User: The target is a restriction endonuclease.

Target sequence: MKAGHLTLAKVDAMTGTEFEDLVASLCRRDGCTQVRRVGGANDNRADVVGRLPDGRSLVIQCKRYAPTSTIAIRELRDLLGAKVHFAADLAVLVTTTRFSSPSERFALEHGILAVHRDHLGL

Starting minibinder sequence: MSEIELMLRAAIFGILQDKKGSEKYERLRKKFVKSGSDEDYEEFRKWKKKHIKKVFKKYLKEEQ

Here is the predicted structure of the unmutated complex.
Amino acid sequence: MKAGHLTLAKVDAMTGTEFEDLVASLCRRDGCTQVRRVGGANDNRADVVGRLPDGRSLVIQCKRYAPTSTIAIRELRDLLGAKVHFAADLAVLVTTTRFSSPSERFALEHGILAVHRDHLGL
Amino acid sequence: MSEIELMLRAAIFGILQDKKGSEKYERLRKKFVKSGSDEDYEEFRKWKKKHIKKVFKKYLKEEQ
Repeated sequence: MKAGHLTLAKVDAMTGTEFEDLVASLCRRDGCTQVRRVGGANDNRADVVGRLPDGRSLVIQCKRYAPTSTIAIRELRDLLGAKVHFAADLAVLVTTTRFSSPSERFALEHGILAVHRDHLGL
Repeated sequence: MSEIELMLRAAIFGILQDKKGSEKYERLRKKFVKSGSDEDYEEFRKWKKKHIKKVFKKYLKEEQ
């Protein structure tokens, strides 16, 4: 079966909101509950929150950036703040671009799951 | 479901919801945090990419 063909190029053309919606929909497909996009003017916001089937809570930031960009450590600090704010068990940053080595090491040191462009293309 | 969607699922849930994946992720992460070494970082990076591809291939078979 070959449903609609979403490519990396089409993901690169998404708005940030469309990318957030995509990630939220995939969370629901994999059995997460209470999945919602979060917004507002507050600092340290996550973009998507939910609960895994095993009961652990999850906060996700979604960064649909140009392929030439890199994730700054500041964005990881913001996600850590969101994790504390939501009292979440798990924190993930999902991006369409790359982490620098210092940024990915920072994510590892603080238990953030980094999902980046190298994981999306083969 | 498109291949990019399967890759996203594999990258997130192949770590978070796969018991062996989550255990090895945490083992390699903690090893790197303790040592701070480039070798442990590279071991983690290579394992993660390989593991995600393995989960992706599993999901792809399930779609067929």

Model: All structures and binding outcomes discussed here are model predictions, not measurements.

User: Weaker or stronger: the binder with Q17N?

Model: Neither, by prediction. The shorter amide keeps the hydrogen bond to the target's Asp30 backbone and still touches Pro53, though it no longer reaches Leu52. The starting design remains the parent.

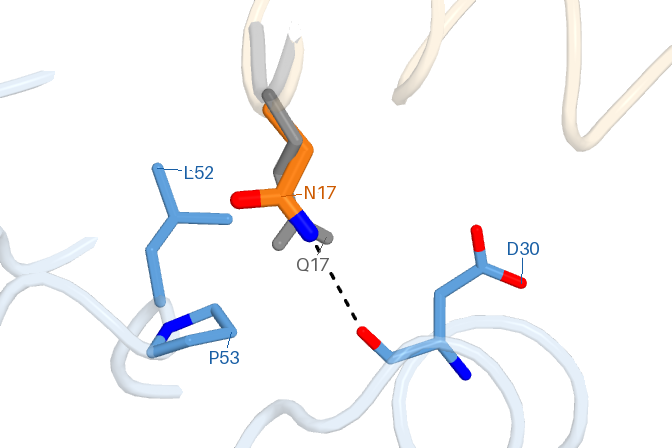
Q17N beside target Asp30, Leu52 and Pro53, with the old side chain gray, the new one orange and target residues blue. Dashes in these pictures mark polar contacts in a single prediction; the text counts only contacts that most of the models share.

User: If D38N were made, would you call the result a stronger or weaker binder?

Model: Neither; predicted binding is comparable. A hydrogen bond to target Arg105 replaces the salt bridge from the binder's third helix, so the charge seems dispensable.

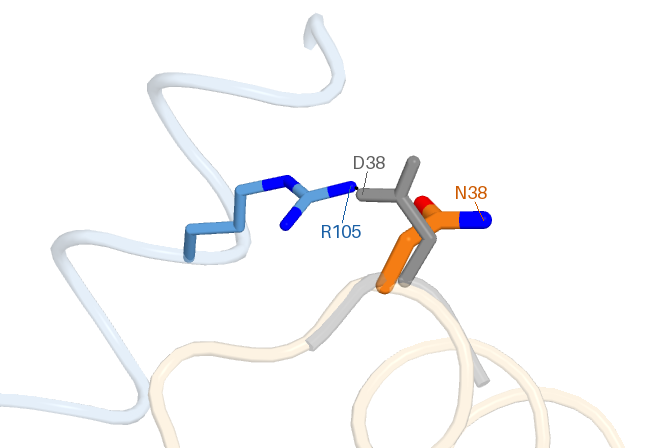
D38N beside target Arg105.

User: Is binding lower or higher after I52V?

Model: Essentially the same in the model. Valine is one carbon smaller but still rests against target His119.

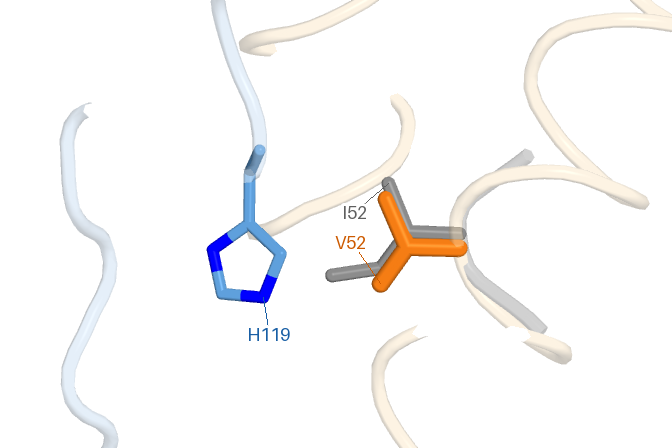
I52V beside target His119.

User: Should I prioritize the mutant with S2D, E5D and F56W?

Model: No particular reason; predicted binding is unchanged. Both aspartates form salt bridges with target Lys10, giving up contacts with Leu6 and, for position 5, Leu22 and Leu26. Binder Trp56 keeps target Leu122 and adds Leu6. The gains and losses may cancel.

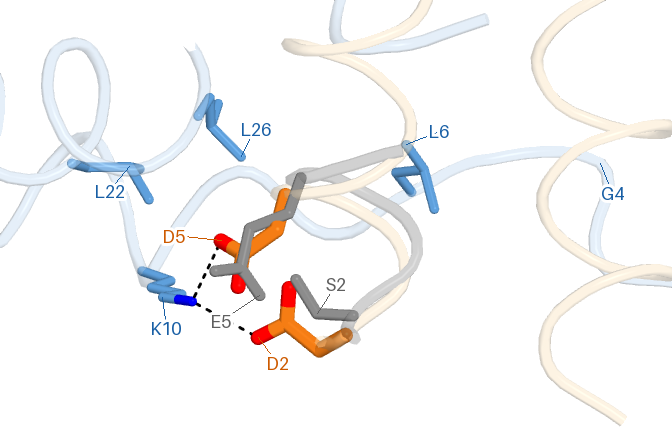
E5D and S2D near target Leu6, Lys10, Leu22 and Leu26.

User: Would you expect Q17L to help the binder engage the target?

Model: No, modelled engagement seems unaffected. Leucine still lies against target Leu52 and Pro53 but cannot hydrogen-bond to the Asp30 backbone, suggesting that this bond is optional.

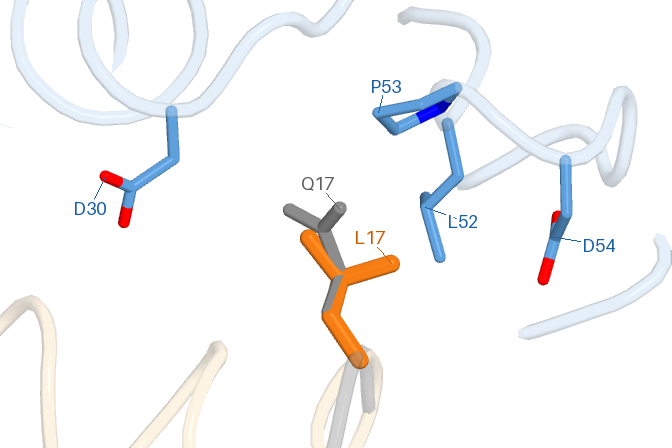
Q17L near target Asp30, Leu52 and Pro53.

User: Would F32Y, F44L and F56M strengthen the binder's grip?

Model: No, predicted binding stays roughly where it was. Binder Tyr32 and Leu44 preserve the packing around target Leu108. Met56 lets go of target Leu122, with no evident net cost.

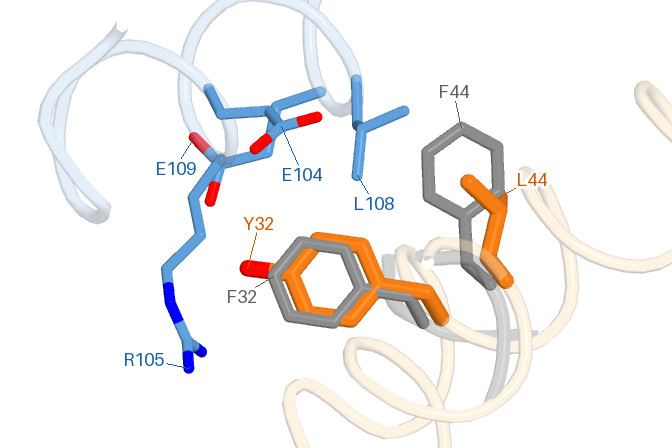
F32Y and F44L near target Arg105 and Leu108.

User: Weaker or stronger: the mutant with L8S, L16V and R29L?

Model: Far weaker, by prediction. In the first helix, binder Leu8 sits against target Leu22, Leu26 and Leu120, which small, polar serine hardly reaches. Val16 loses target Leu113, and Leu29 loses a hydrogen bond to the target's Leu108 backbone. Reduced hydrophobic packing is a likely cause, though no single mutation can be blamed.

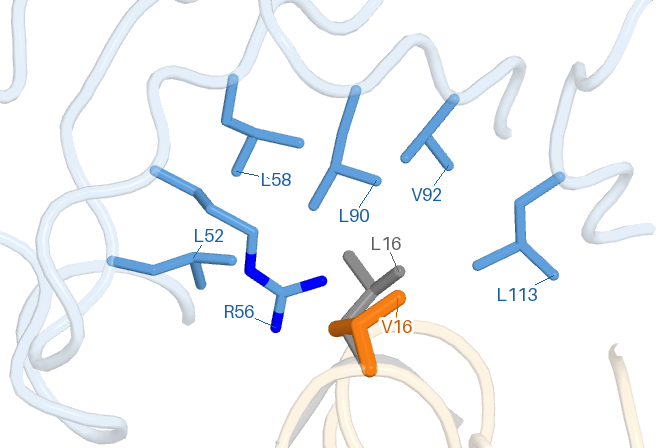
L16V near target Arg56, Leu90 and Leu113.

User: If Y25M, R29K and Y41E were made, would the binder be stronger or weaker?

Model: Weaker in the model. These positions lose their hydrogen bonds to the target's Ile112 backbone, Leu108 backbone and Glu104, respectively. Binder Glu41 gains a salt bridge to target Arg105 but no longer covers Leu108, and the new charge pair apparently cannot offset the combined losses.

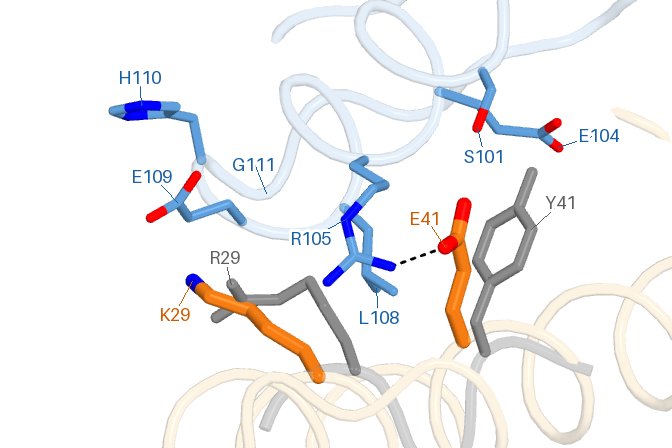
Y41E and R29K near target Glu104, Arg105 and Leu108.

User: Is binding lower or higher after R9L, Q17V and F44L?

Model: Neither; computed binding is essentially the same. Binder Leu9 gives up the salt bridge to target Asp30 but still touches that residue and Leu26. Val17 retains target Leu52, and Leu44 retains target Leu108. Nonpolar contact may be enough at these sites.

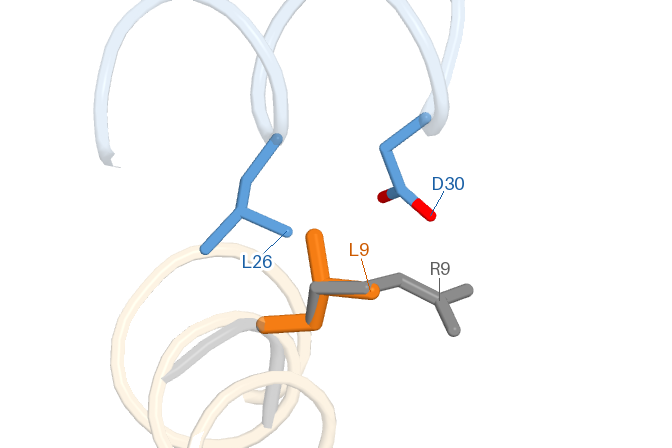
R9L beside target Leu26 and Asp30.

User: Should I prioritize L8V?

Model: No, deprioritize it; predicted binding falls. Valine keeps target Leu26 but loses Leu22 and Leu120. This lone mutation suggests that being hydrophobic is not enough here: the side chain also needs reach. Valine's lower helix propensity may contribute.

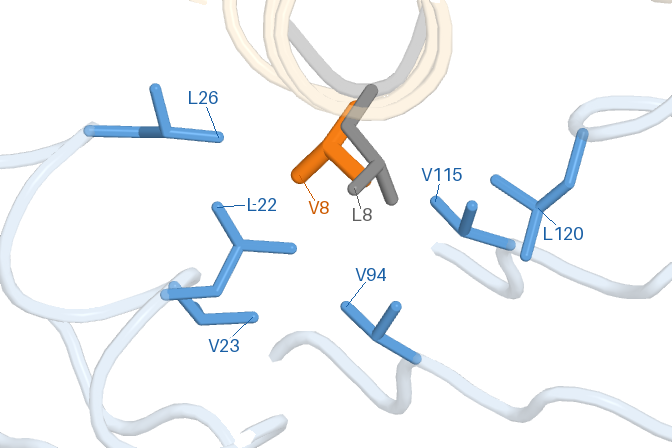
L8V near target Leu22, Leu26 and Leu120.

User: Would you expect K48F to help the binder engage the target?

Model: Yes, it is predicted to help, and this mutant becomes the parent. Binder Lys48 forms a salt bridge with target Glu104 and a hydrogen bond to the Ala114 backbone. Phenylalanine gives up both, keeps target His119 and adds Leu113. An uncharged side chain may suit this partly hydrophobic spot because burying a charge is costly.

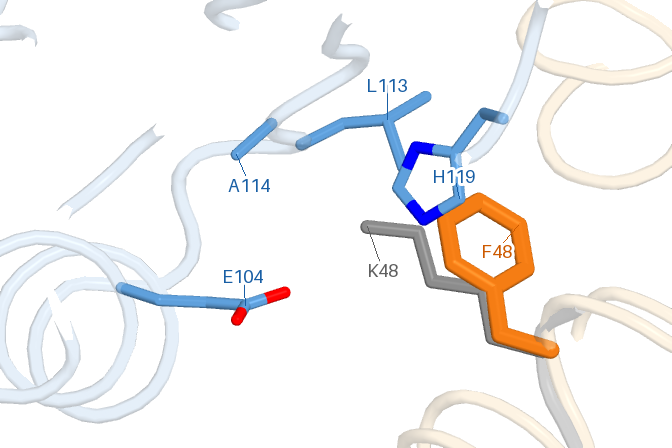
K48F near target Glu104, Leu113, Ala114 and His119.

User: Would M7N, Y41F and F48Q strengthen the grip?

Model: Yes, they strengthen predicted binding, and all three pass into the new parent. Binder Asn7 adds a hydrogen bond to the target's Leu120 backbone and touches Leu122. Gln48 loses target Leu113 but restores the Ala114 backbone bond, now without a charge. Phe41 drops the hydrogen bond to target Glu104 while still covering Glu104, Arg105 and Leu108. Neutral amides pairing with the backbone may explain the gain, but the individual effects cannot be separated.

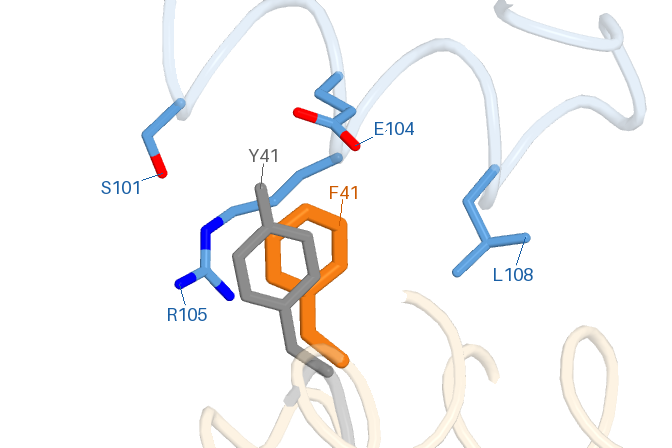
Y41F near target Glu104, Arg105 and Leu108.

User: Weaker or stronger: the binder with F44Y?

Model: Neither, by prediction, so the parent stays. Either ring rests on target Leu108, and the hydroxyl finds no new partner on the target.

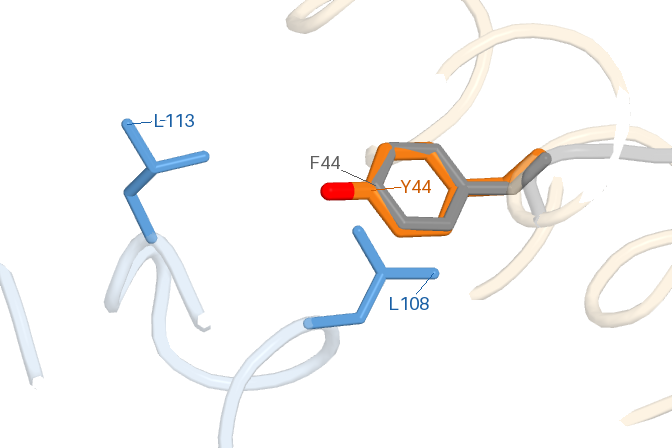
F44Y near target Leu108 and Leu113.

User: If L16A, F44Y and E63L were made, would you call the result stronger or weaker?

Model: Weaker in the model. Binder Ala16 keeps its backbone hydrogen bond to target Arg56 but loses Leu58, Leu90 and Leu113. Leu63 forfeits a salt bridge to target Arg29. Since F44Y alone is neutral, one or both of the other mutations are probably responsible.

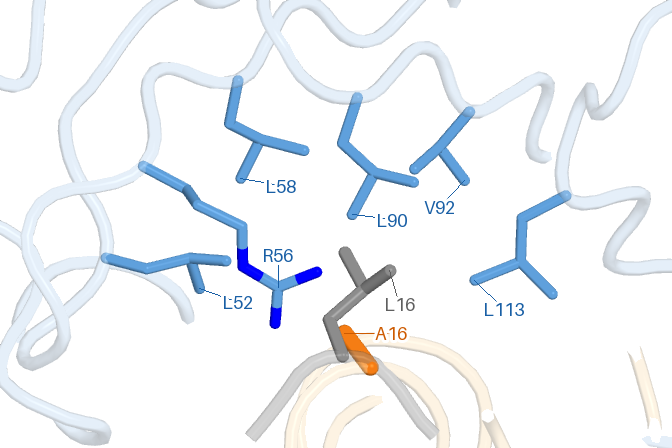
L16A near target Arg56, Leu58, Leu90 and Leu113.

User: Is binding lower or higher after Q48Y?

Model: Much lower, by prediction. Tyrosine loses the bond to the target's Ala114 backbone and only grazes Leu113 and His119. Phenylalanine lacks that bond too, yet helps in an earlier parent, so neither the lost bond nor the ring fully explains the drop. The extra hydroxyl may fit poorly, or the changed background may matter.

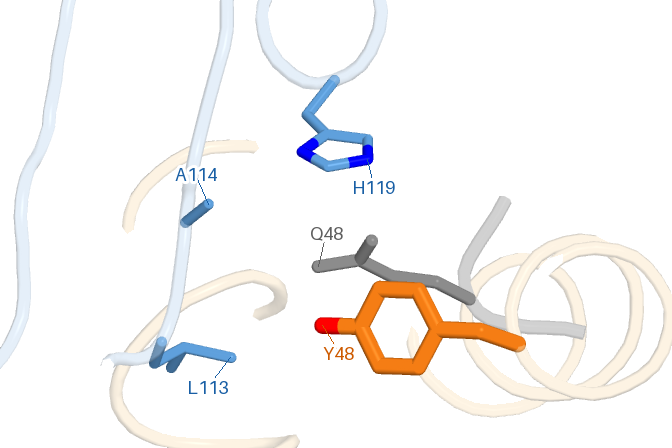
Q48Y near target Leu113, Ala114 and His119.

User: Should I prioritize the mutant with S2I, D38W and E63A?

Model: No, deprioritize it; computed binding falls. Binder Ile2 loses hold of target His5 and Leu6, while Trp38 and Ala63 remove the salt bridges to target Arg105 and Arg29. Small peripheral losses may add up.

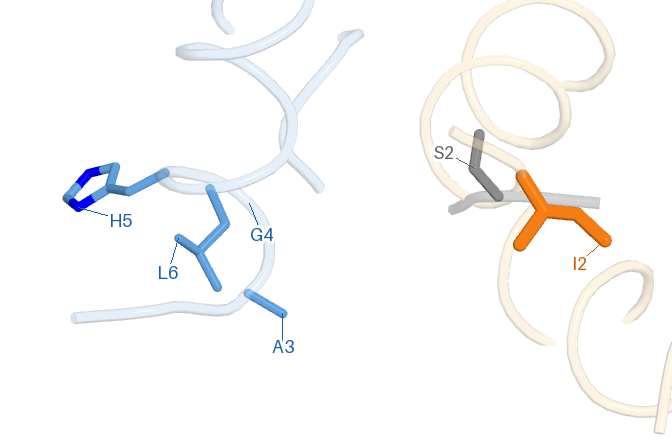
S2I near target His5 and Leu6.

User: Would you expect L8M, F13Y and F41N to help engagement?

Model: No, they are predicted to hinder it. Binder Met8 keeps the old contacts and adds target Phe19, and Tyr13 gains a hydrogen bond to the target's Cys27 backbone. Asn41, however, scarcely reaches target Glu104, Arg105 and Leu108. Losing that ring is a plausible cause, though it is not tested alone.

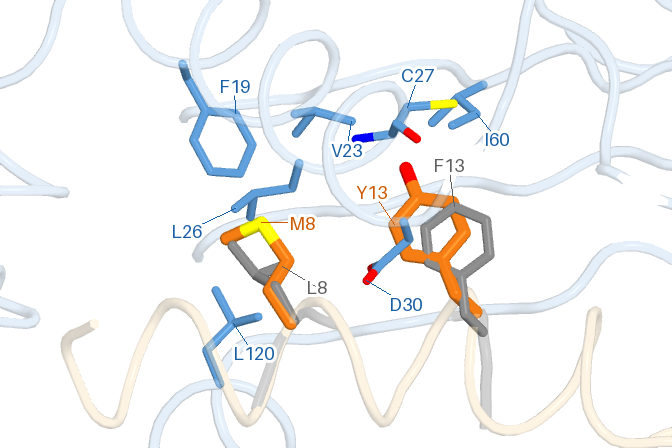
F13Y and L8M near target Phe19, Leu26, Cys27 and Leu120.

User: Would D38Y strengthen the grip?

Model: No, modelled binding stays roughly where it was. Tyrosine makes no lasting target contact, which again suggests that the salt bridge to target Arg105 is expendable on its own.

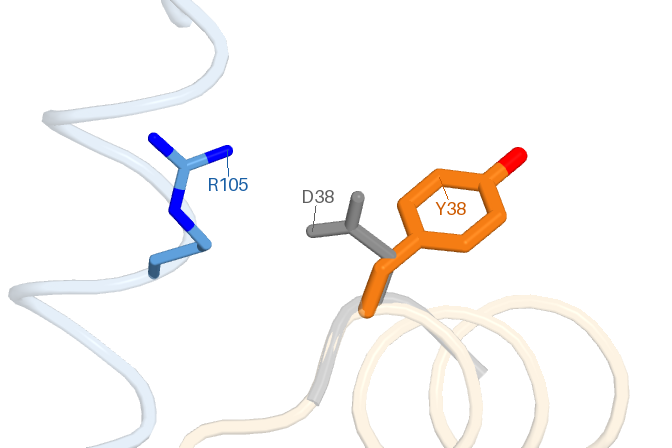
D38Y beside target Arg105.

User: Weaker or stronger: the mutant with A11I, F44P and K49L?

Model: Far weaker, by prediction. The mutated residues' contacts do not explain it: binder Ile11 and Pro44 still touch target Val115 and Leu108, respectively, and Leu49 settles onto target Leu122. Proline may disrupt the third helix, or isoleucine may crowd the interface. Either could explain why binder Ile12 and Phe13 lose target Val92 and Cys32.

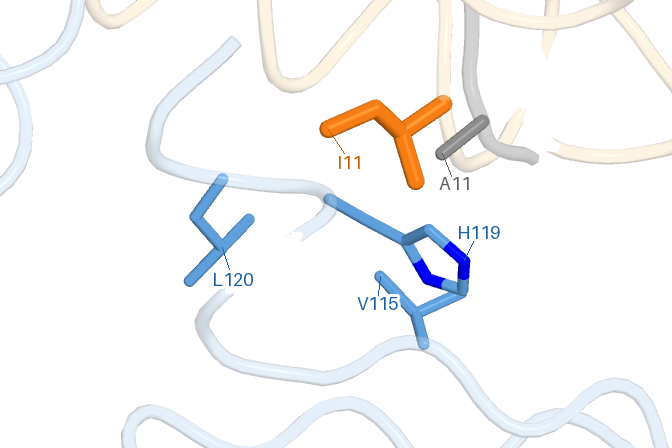
A11I near target Val115, His119 and Leu120.

User: Which design comes out best overall?

Model: The current parent, which differs from the start by M7N, Y41F and K48Q. It is predicted to bind far better than the starting design, and its interface is modelled with confidence.

Final sequence: MSEIELNLRAAIFGILQDKKGSEKYERLRKKFVKSGSDEDFEEFRKWQKKHIKKVFKKYLKEEQ

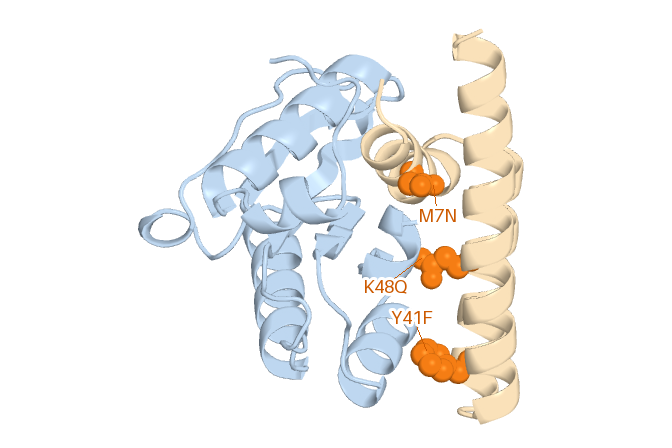
The final complex, with the target pale blue, the binder pale orange and the side chains from M7N, Y41F and K48Q as orange spheres.

User: What does this target want from a binder?

Model: The predictions favor hydrophobic side chains with enough reach along the binder's first helix. Leucine at position 8 spans target Leu22, Leu26 and Leu120, and leucine at 16 meets target Leu58, Leu90 and Leu113. They also favor an aromatic ring at 41, over the target helix carrying Glu104, Arg105 and Leu108. The evidence for 16 and 41 comes only from combined mutations.

Beside that packing, the best design places neutral amides against the target's backbone, with binder Asn7 at target Leu120 and binder Gln48 at target Ala114. Position 48 is selective: phenylalanine is predicted to outperform lysine, while tyrosine falls far below glutamine.

Binder positions 9, 17, 32, 38, 52 and 56 tolerate at least some substitutions, and 44 accepts leucine or tyrosine. The predictions argue against shortening 8 or 16, replacing the ring at 41 with a small polar or charged side chain, or putting tyrosine at 48. Less directly, they discourage stripping several peripheral contacts at once, and combining a bulkier residue at 11 with proline in the third helix.